The target is a helix-turn-helix domain-containing protein from Orbaceae.

Target sequence: MINDESNISRLITMSELQEMTQLCRNTLMSLADKGEFHVYKLGKRRIAFKLEEIEDWLTRCKVKLS

Starting nanobody, numbered sequentially rather than by an antibody scheme: QVQLQESGGGLVQAGGSLRLSCAKSGRTSSLYADGWFRQAPGKEREFVAAILKFGDITNYADSVKGRFTILRDKGMNTAYLQMNSLEPEDTAVYYCAASRSVFFRPANVAFWGQGTQVTVSS

Predicted structure:
Amino acid sequence: MINDESNISRLITMSELQEMTQLCRNTLMSLADKGEFHVYKLGKRRIAFKLEEIEDWLTRCKVKLS
Amino acid sequence: QVQLQESGGGLVQAGGSLRLSCAKSGRTSSLYADGWFRQAPGKEREFVAAILKFGDITNYADSVKGRFTILRDKGMNTAYLQMNSLEPEDTAVYYCAASRSVFFRPANVAFWGQGTQVTVSS
């Protein structure tokens, strides 16, 4: 049975997440600490986020849009 | 610079349907949501519907839920608002908006359309 590698979501950077949300780094890290989405390490010093997890988080934030 | 091309408004009888379009041209890489606001005479502009750039995440004002559907054509940089079961209270100028944030609020709107009149008669 072949694992579905297509489930590896697109990774986005802290800068991209800040741009799309207009939230600062500290706020985004606090949301991750609360478990809304996870921080993923790329090597020793770079971090990323899974777009799929961000989309799930935004779905839960739906009430705030209105 | 981004330009919004609106179309699809007009006059329709109550119970009828209209479909609004909002096509974006120019550099859209920093835009993260599309949607509509509307403004009836003597009232404040109010939120109608929004769709996020990523996924099928949508949100609607309570007054239009179940009657309006917002859609995106990803290949054409175009959002659509399908308005069914129209009521006279839906009469307003509808403004499409493109947001610099996934949080669709007037303060986050980077570009507004010129507005299109929708008139629903009894």

Every structure and every effect on binding here is a computational prediction, not a measurement.

## Positions 33, 101 and 104

Is it true that giving the binder threonine in place of Ala33, lysine in place of Ser101 and methionine in place of Phe104 would leave predicted binding unaffected? No, it rises, and this variant becomes the incumbent, the best design so far.

Lys101, in CDR3, trades serine's hydrogen bond to the backbone of target Thr21 for a salt bridge with target Glu19. Met104 forms a backbone hydrogen bond with target Leu65, which Phe104 only grazed, and Thr33 now brushes the same leucine. The pose also shifts, costing binder Ser30 and Tyr32 their hydrogen bonds to Glu19, so no single mutation can claim the gain.

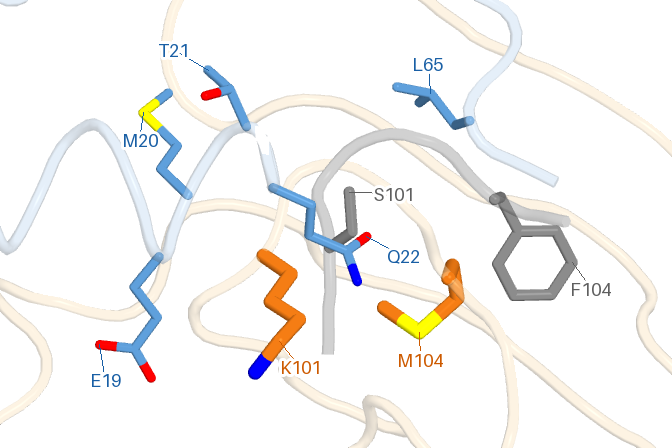
Lysine for Ser101 and methionine for Phe104 near target Glu19, Thr21 and Leu65, with old side chains gray, new ones orange and target residues blue. The close-ups each come from a single predicted structure, whose polar contacts are dashed; a bond that most other predictions lack is treated as absent in the text.

## Positions 52, 102 and 108

Judge the variant with asparagine in place of Leu52, isoleucine in place of Val102 and glycine in place of Asn108: does predicted binding drop? Yes, steeply.

No reliable pose emerges. In the incumbent, binder Leu52 lies against target Glu55, Leu58 and Leu65, Val102 meets Met20 and Val63, and Asn108 hardly reaches Gln22. A polar amide among leucines is a plausible cause.

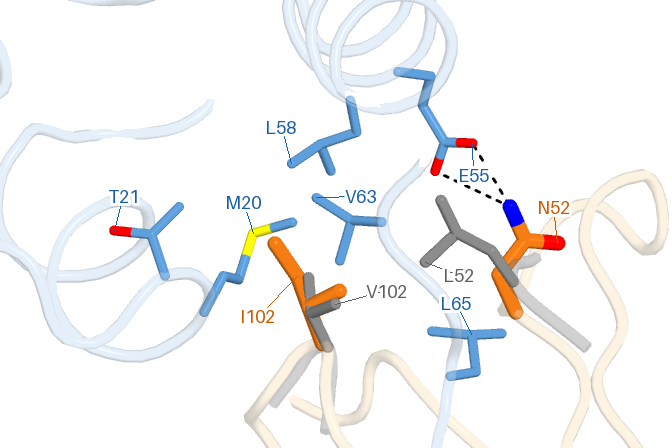
Isoleucine for Val102 and asparagine for Leu52 near target Met20, Leu58 and Leu65.

## Positions 55 and 102

Would you keep or drop lysine in place of Gly55 together with isoleucine in place of Val102? Keep them; predicted binding improves, giving a new incumbent.

Where glycine only skimmed target Glu55, the CDR2 lysine rests against it and forms a salt bridge with target Asp56. Ile102 retains valine's packing and backbone hydrogen bond with target Met20, and exchanges Val63 for Thr21 and Leu58. Since isoleucine is tolerated, the previous loss probably came from position 52 or 108.

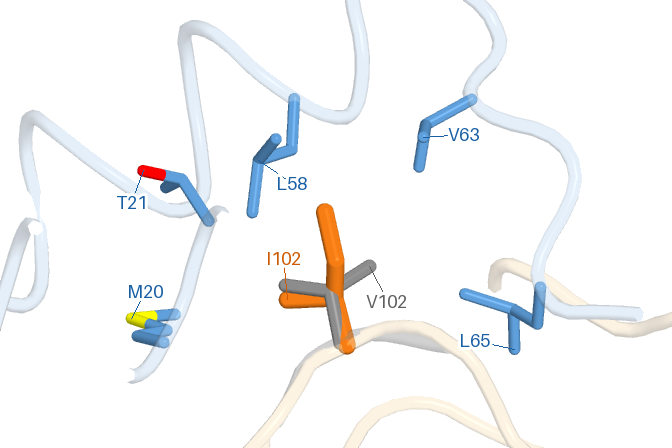
Isoleucine for Val102 among target Met20, Thr21 and Leu58.

## Positions 54 and 57

How would predicted binding shift if the binder took on leucine in place of Phe54 and glutamate in place of Ile57? It would weaken greatly.

The variant cannot be placed with confidence. Binder Phe54 touched target Ser6, Ile8, Leu51 and Glu55, while Ile57 covered Leu58, Thr59, Val63 and Leu65. A charge on that largely nonpolar patch is likely costly, though the mutations are not separated.

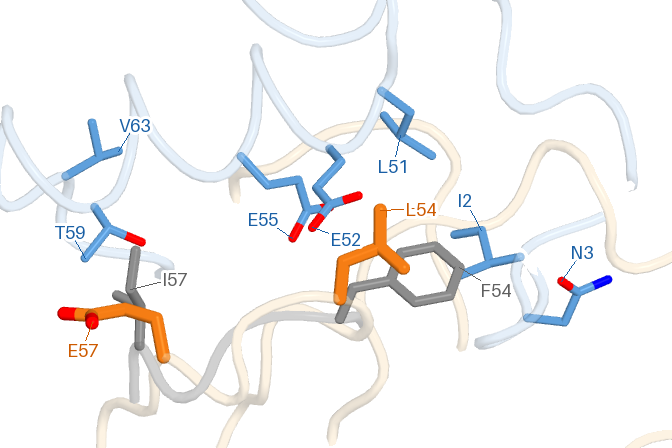
Leucine for Phe54 and glutamate for Ile57 near target Leu51, Glu55, Thr59 and Val63.

## Positions 100 and 102

With valine in place of Arg100 and tryptophan in place of Ile102, does the binder lose predicted affinity? Yes, a great deal.

No convincing complex forms. Valine lacks the reach and charge of the arginine that lay against target Glu19, and tryptophan may be too large for the space beside target Met20, Thr21 and Leu58. Either could be responsible.

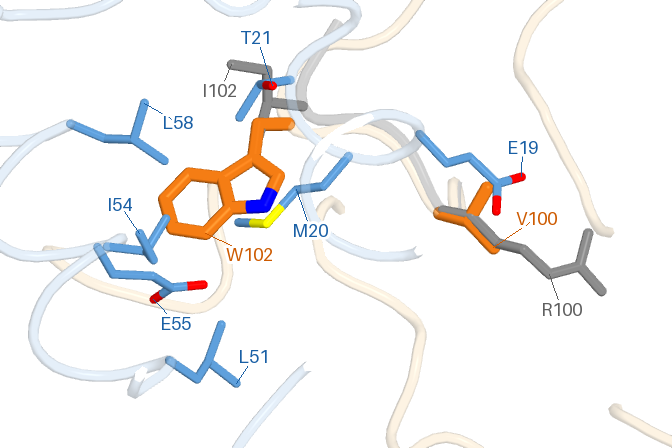
Tryptophan for Ile102 and valine for Arg100, laid onto the earlier pose near target Glu19, Met20 and Leu58.

## Position 54

Is it true that aspartate in place of Phe54 would make no difference to predicted binding? No, it strengthens, and the incumbent changes.

Asp54 gives up the ring's contacts and makes no lasting ones itself. Elsewhere, binder Lys53 gains a salt bridge with target Asp56 as Lys55 loses its packing, Phe103 meets target Val63, and Tyr32 trades a hydrogen bond to target Arg10 for packing on Ile12. The benefit seems to come from this resettling. With the ring dispensable, Glu57 becomes the likelier culprit in the earlier pair.

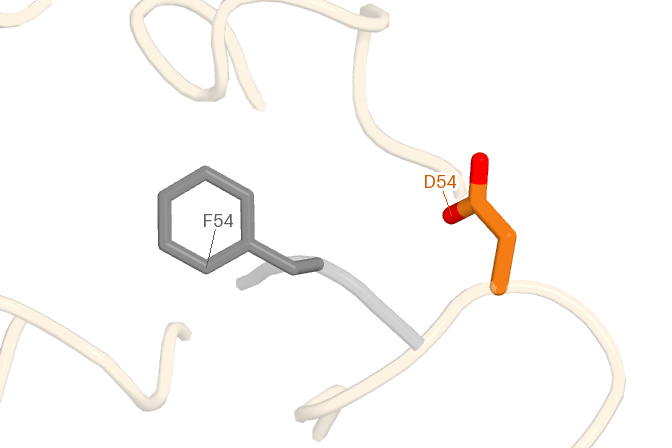
Aspartate for Phe54, with the old binder laid onto the new pose and no target residue close enough to draw.

## Positions 32, 56 and 57

Consider phenylalanine in place of Tyr32, lysine in place of the binder's Asp56 and valine in place of Ile57: does predicted binding fall? Yes, sharply.

Phe32 keeps tyrosine's contacts, and Lys56 leaves target Thr59 to pair with target Asp56. But binder Lys53 loses that same partner, the shorter Val57 no longer reaches target Leu58 or Val63, and binder Asp54 comes close to the like-charged target Glu55. The new salt bridge apparently cannot offset these costs.

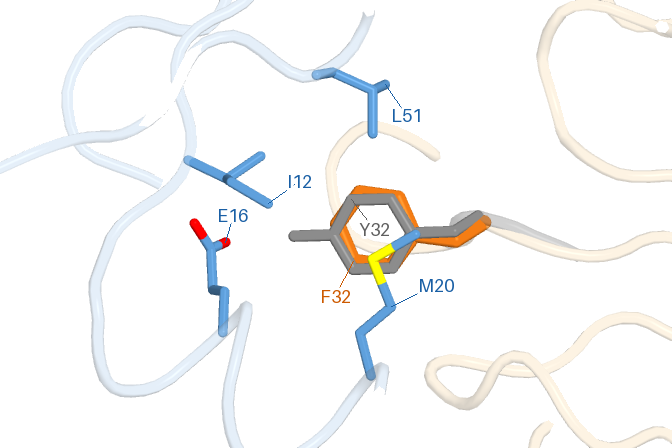
Phenylalanine for Tyr32 beside target Ile12, Met20 and Leu51.

## Position 32

Would you keep or drop tryptophan in place of Tyr32? Either way; predicted binding hardly shifts, so the incumbent retains tyrosine.

This CDR1 residue sits on target Ile12, Met20 and Leu51. Tryptophan covers the same patch and extends to Glu16, suggesting that a larger ring fits but adds little.

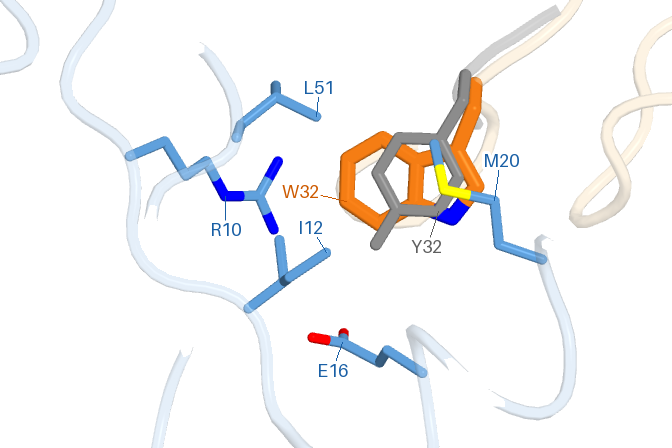
Tryptophan for Tyr32 beside target Ile12, Glu16, Met20 and Leu51.

## Positions 53 and 103

What happens to predicted binding with glutamate in place of Lys53 and tyrosine in place of Phe103? It weakens severely.

The pose becomes uncertain. Glutamate would repel target Asp56, the lysine's partner, and tyrosine brings a hydroxyl to a ring that rested on nonpolar target Val63 and Leu65. Both may contribute.

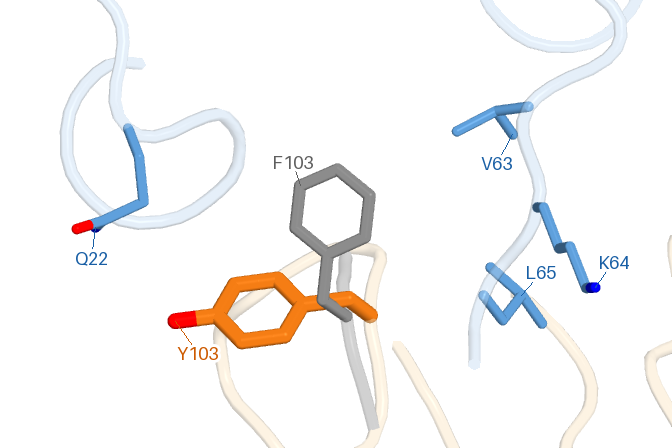
Tyrosine for Phe103, laid onto the earlier pose near target Val63 and Leu65.

## Positions 52 and 59

Does the variant with aspartate in place of Leu52 and alanine in place of Asn59 lose predicted affinity? Yes, heavily.

It finds no dependable fit. Aspartate would put a negative charge beside target Glu55, Leu58 and Leu65, while alanine cannot make asparagine's side-chain hydrogen bond to the Leu65 backbone. Both polar replacements for Leu52 accompany large losses, though neither comes alone.

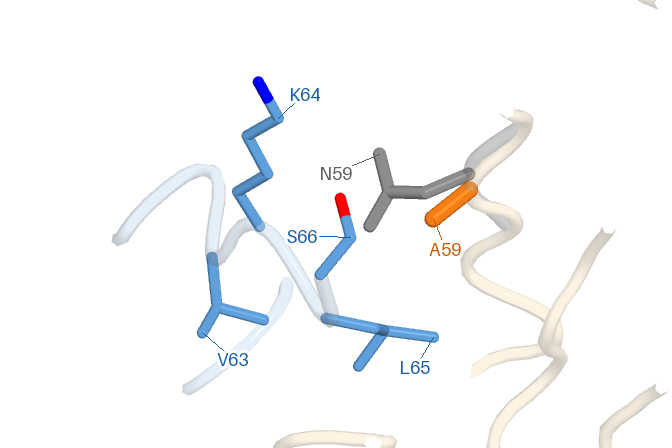
Alanine for Asn59, laid onto the earlier pose near target Lys64 and Leu65.

## Positions 50 and 53

Is it true that tyrosine in place of both Ala50 and Lys53 would leave predicted binding unchanged? No, it drops a long way.

No trustworthy pose remains. Little Ala50 already touches target Leu65, so a ring may not fit there, and Tyr53 cannot form the salt bridge with target Asp56.

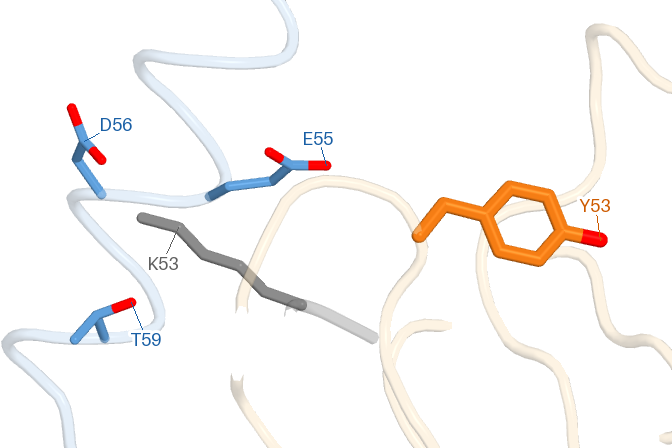
Tyrosine for Lys53, laid onto the earlier pose near target Glu55, Asp56 and Thr59.

## Position 32 again

Judge asparagine in place of Tyr32: does predicted binding drop? Yes, drastically.

The binder no longer settles clearly on the target. Tryptophan was tolerated here, so target Ile12, Met20 and Leu51 seem to need a broad ring, for which a small amide is a poor substitute.

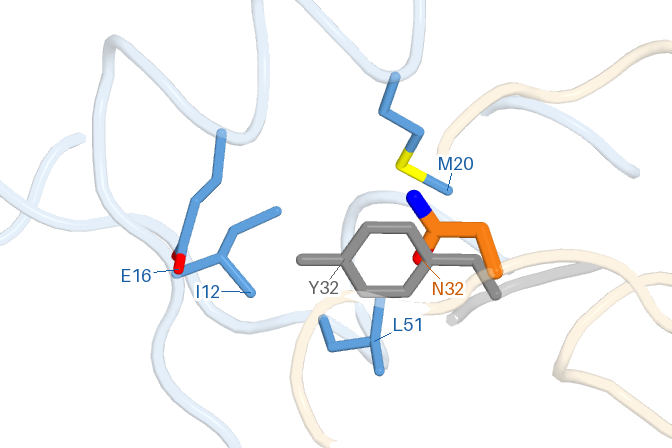
Asparagine for Tyr32, laid onto the earlier pose near target Ile12, Met20 and Leu51.

## Position 100

Would you keep or drop glutamine in place of Arg100? Drop it; predicted binding suffers badly.

The complex becomes doubtful, which the arginine's modest packing against target Glu19 does not fully explain. Its positive charge, or a role in shaping CDR3, may matter. Either would also fit the earlier loss involving valine.

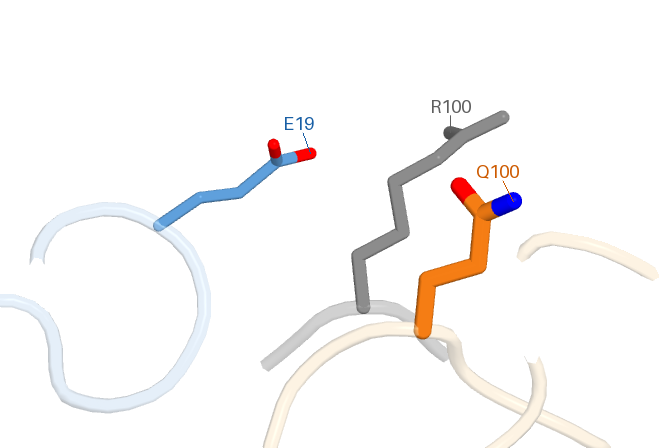
Glutamine for Arg100 beside target Glu19.

## Position 103

How would predicted binding respond to glycine in place of Phe103? It would be far weaker.

No firm pose is found. Glycine removes the ring that covered target Val63 and Leu65, and may also loosen the loop.

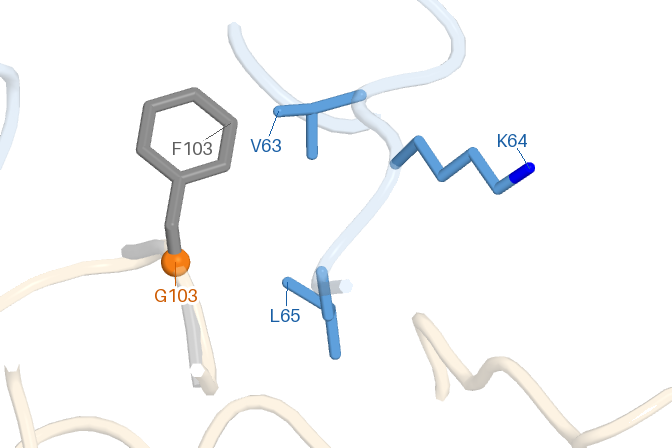
Glycine for Phe103 near target Val63, Lys64 and Leu65.

## Position 102

Does phenylalanine in place of Ile102 cost predicted affinity? Yes, a lot.

The binder's placement turns unreliable. As with tryptophan, the likely trouble is fitting a ring against target Met20, Thr21 and Leu58 while keeping the backbone hydrogen bond to Met20. Being hydrophobic seems not to be enough.

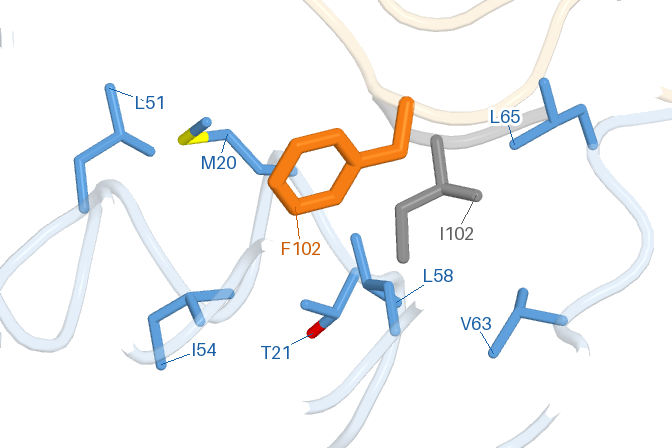
Phenylalanine for Ile102 among target Met20, Thr21 and Leu58.

## Positions 51 and 102

Is it true that valine in place of both Ile51 and Ile102 would leave predicted binding unaffected? No, it falls steeply.

No credible pose survives, and the contacts explain little: binder Ile51 only grazed target Leu65, and earlier incumbents carried Val102. The design may now depend on Ile102 reaching target Leu58, or Ile51 may support CDR2 from within.

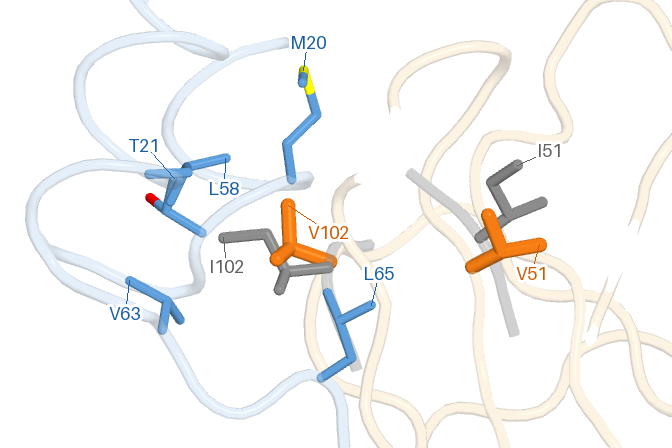
Valine for Ile102 and Ile51 near target Met20, Leu58 and Leu65.

## Positions 58 and 110

Take isoleucine in place of Thr58 and threonine in place of Ala110: does predicted binding drop? No, it climbs, and both mutations enter the incumbent.

Neither new residue holds a contact with the target, and Thr58's faint touch on target Leu65 disappears. Binder Lys53 adds packing against target Glu55, but the contacts otherwise leave the gain unexplained.

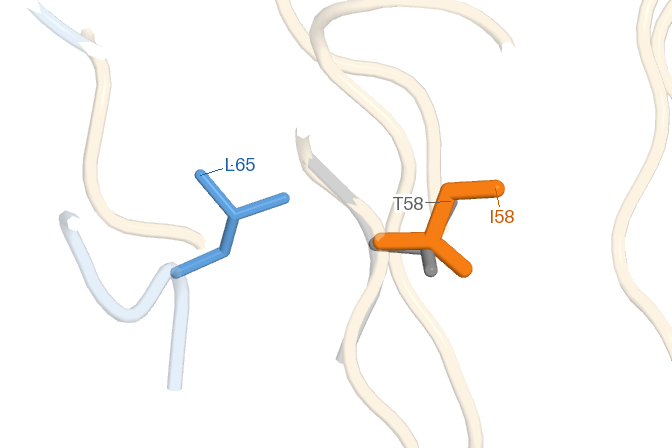
Isoleucine for Thr58 near target Leu65.

## Positions 32, 50 and 104

Would you keep or drop tryptophan in place of Tyr32, glutamate in place of Ala50 and alanine in place of Met104? Drop them; predicted binding is much worse.

The variant has no well-defined pose. Trp32 was harmless alone, so suspicion falls on Glu50, which would press bulk and charge against target Leu65, or on Ala104, which might unsettle the backbone hydrogen bond to that leucine.

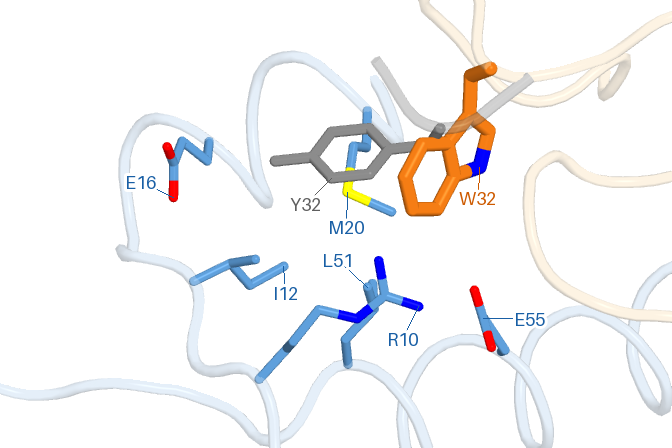
Tryptophan for Tyr32 near target Ile12, Glu16, Met20 and Leu51.

## What the target wants

The best design carries Thr33, Asp54, Lys55, Ile58, Lys101, Ile102, Met104 and Thr110. Its interface is confidently modelled, and its predicted binding is far better than the starting nanobody's.

Final sequence: QVQLQESGGGLVQAGGSLRLSCAKSGRTSSLYTDGWFRQAPGKEREFVAAILKDKDIINYADSVKGRFTILRDKGMNTAYLQMNSLEPEDTAVYYCAASRKIFMRPANVTFWGQGTQVTVSS

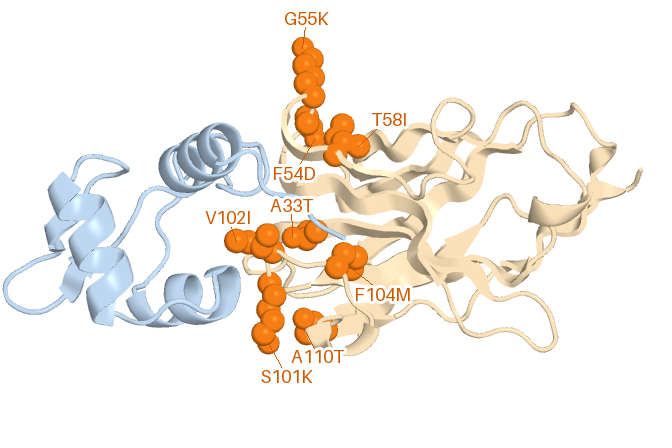
The whole final complex, with the target pale blue, the binder pale orange and side chains that differ from the start as orange spheres.

The predictions favor nonpolar cover for target Leu58, Val63 and Leu65, supplied by binder Leu52, Ile57 and Phe103 with a small Ala50 alongside. Around target Met20, they favor a large aromatic at binder position 32 and a branched aliphatic, preferably isoleucine, at 102. Hydrogen bonds to the target backbone anchor this core: Ile102 to Met20, and Asn59 and Met104 to Leu65. At the acidic edges they favor positive side chains, with binder Arg100 and Lys101 by target Glu19 and binder Lys53 by target Asp56.

The clearest things to avoid, each tested alone, are a small polar residue at 32, glutamine at 100, a phenyl ring at 102 and glycine at 103. Acidic residues at 50, 52, 53 and 57 also look unfavorable, though each comes with other mutations. More contact is not always favored: position 54 does better as an aspartate clear of the target than as a phenylalanine packed against it.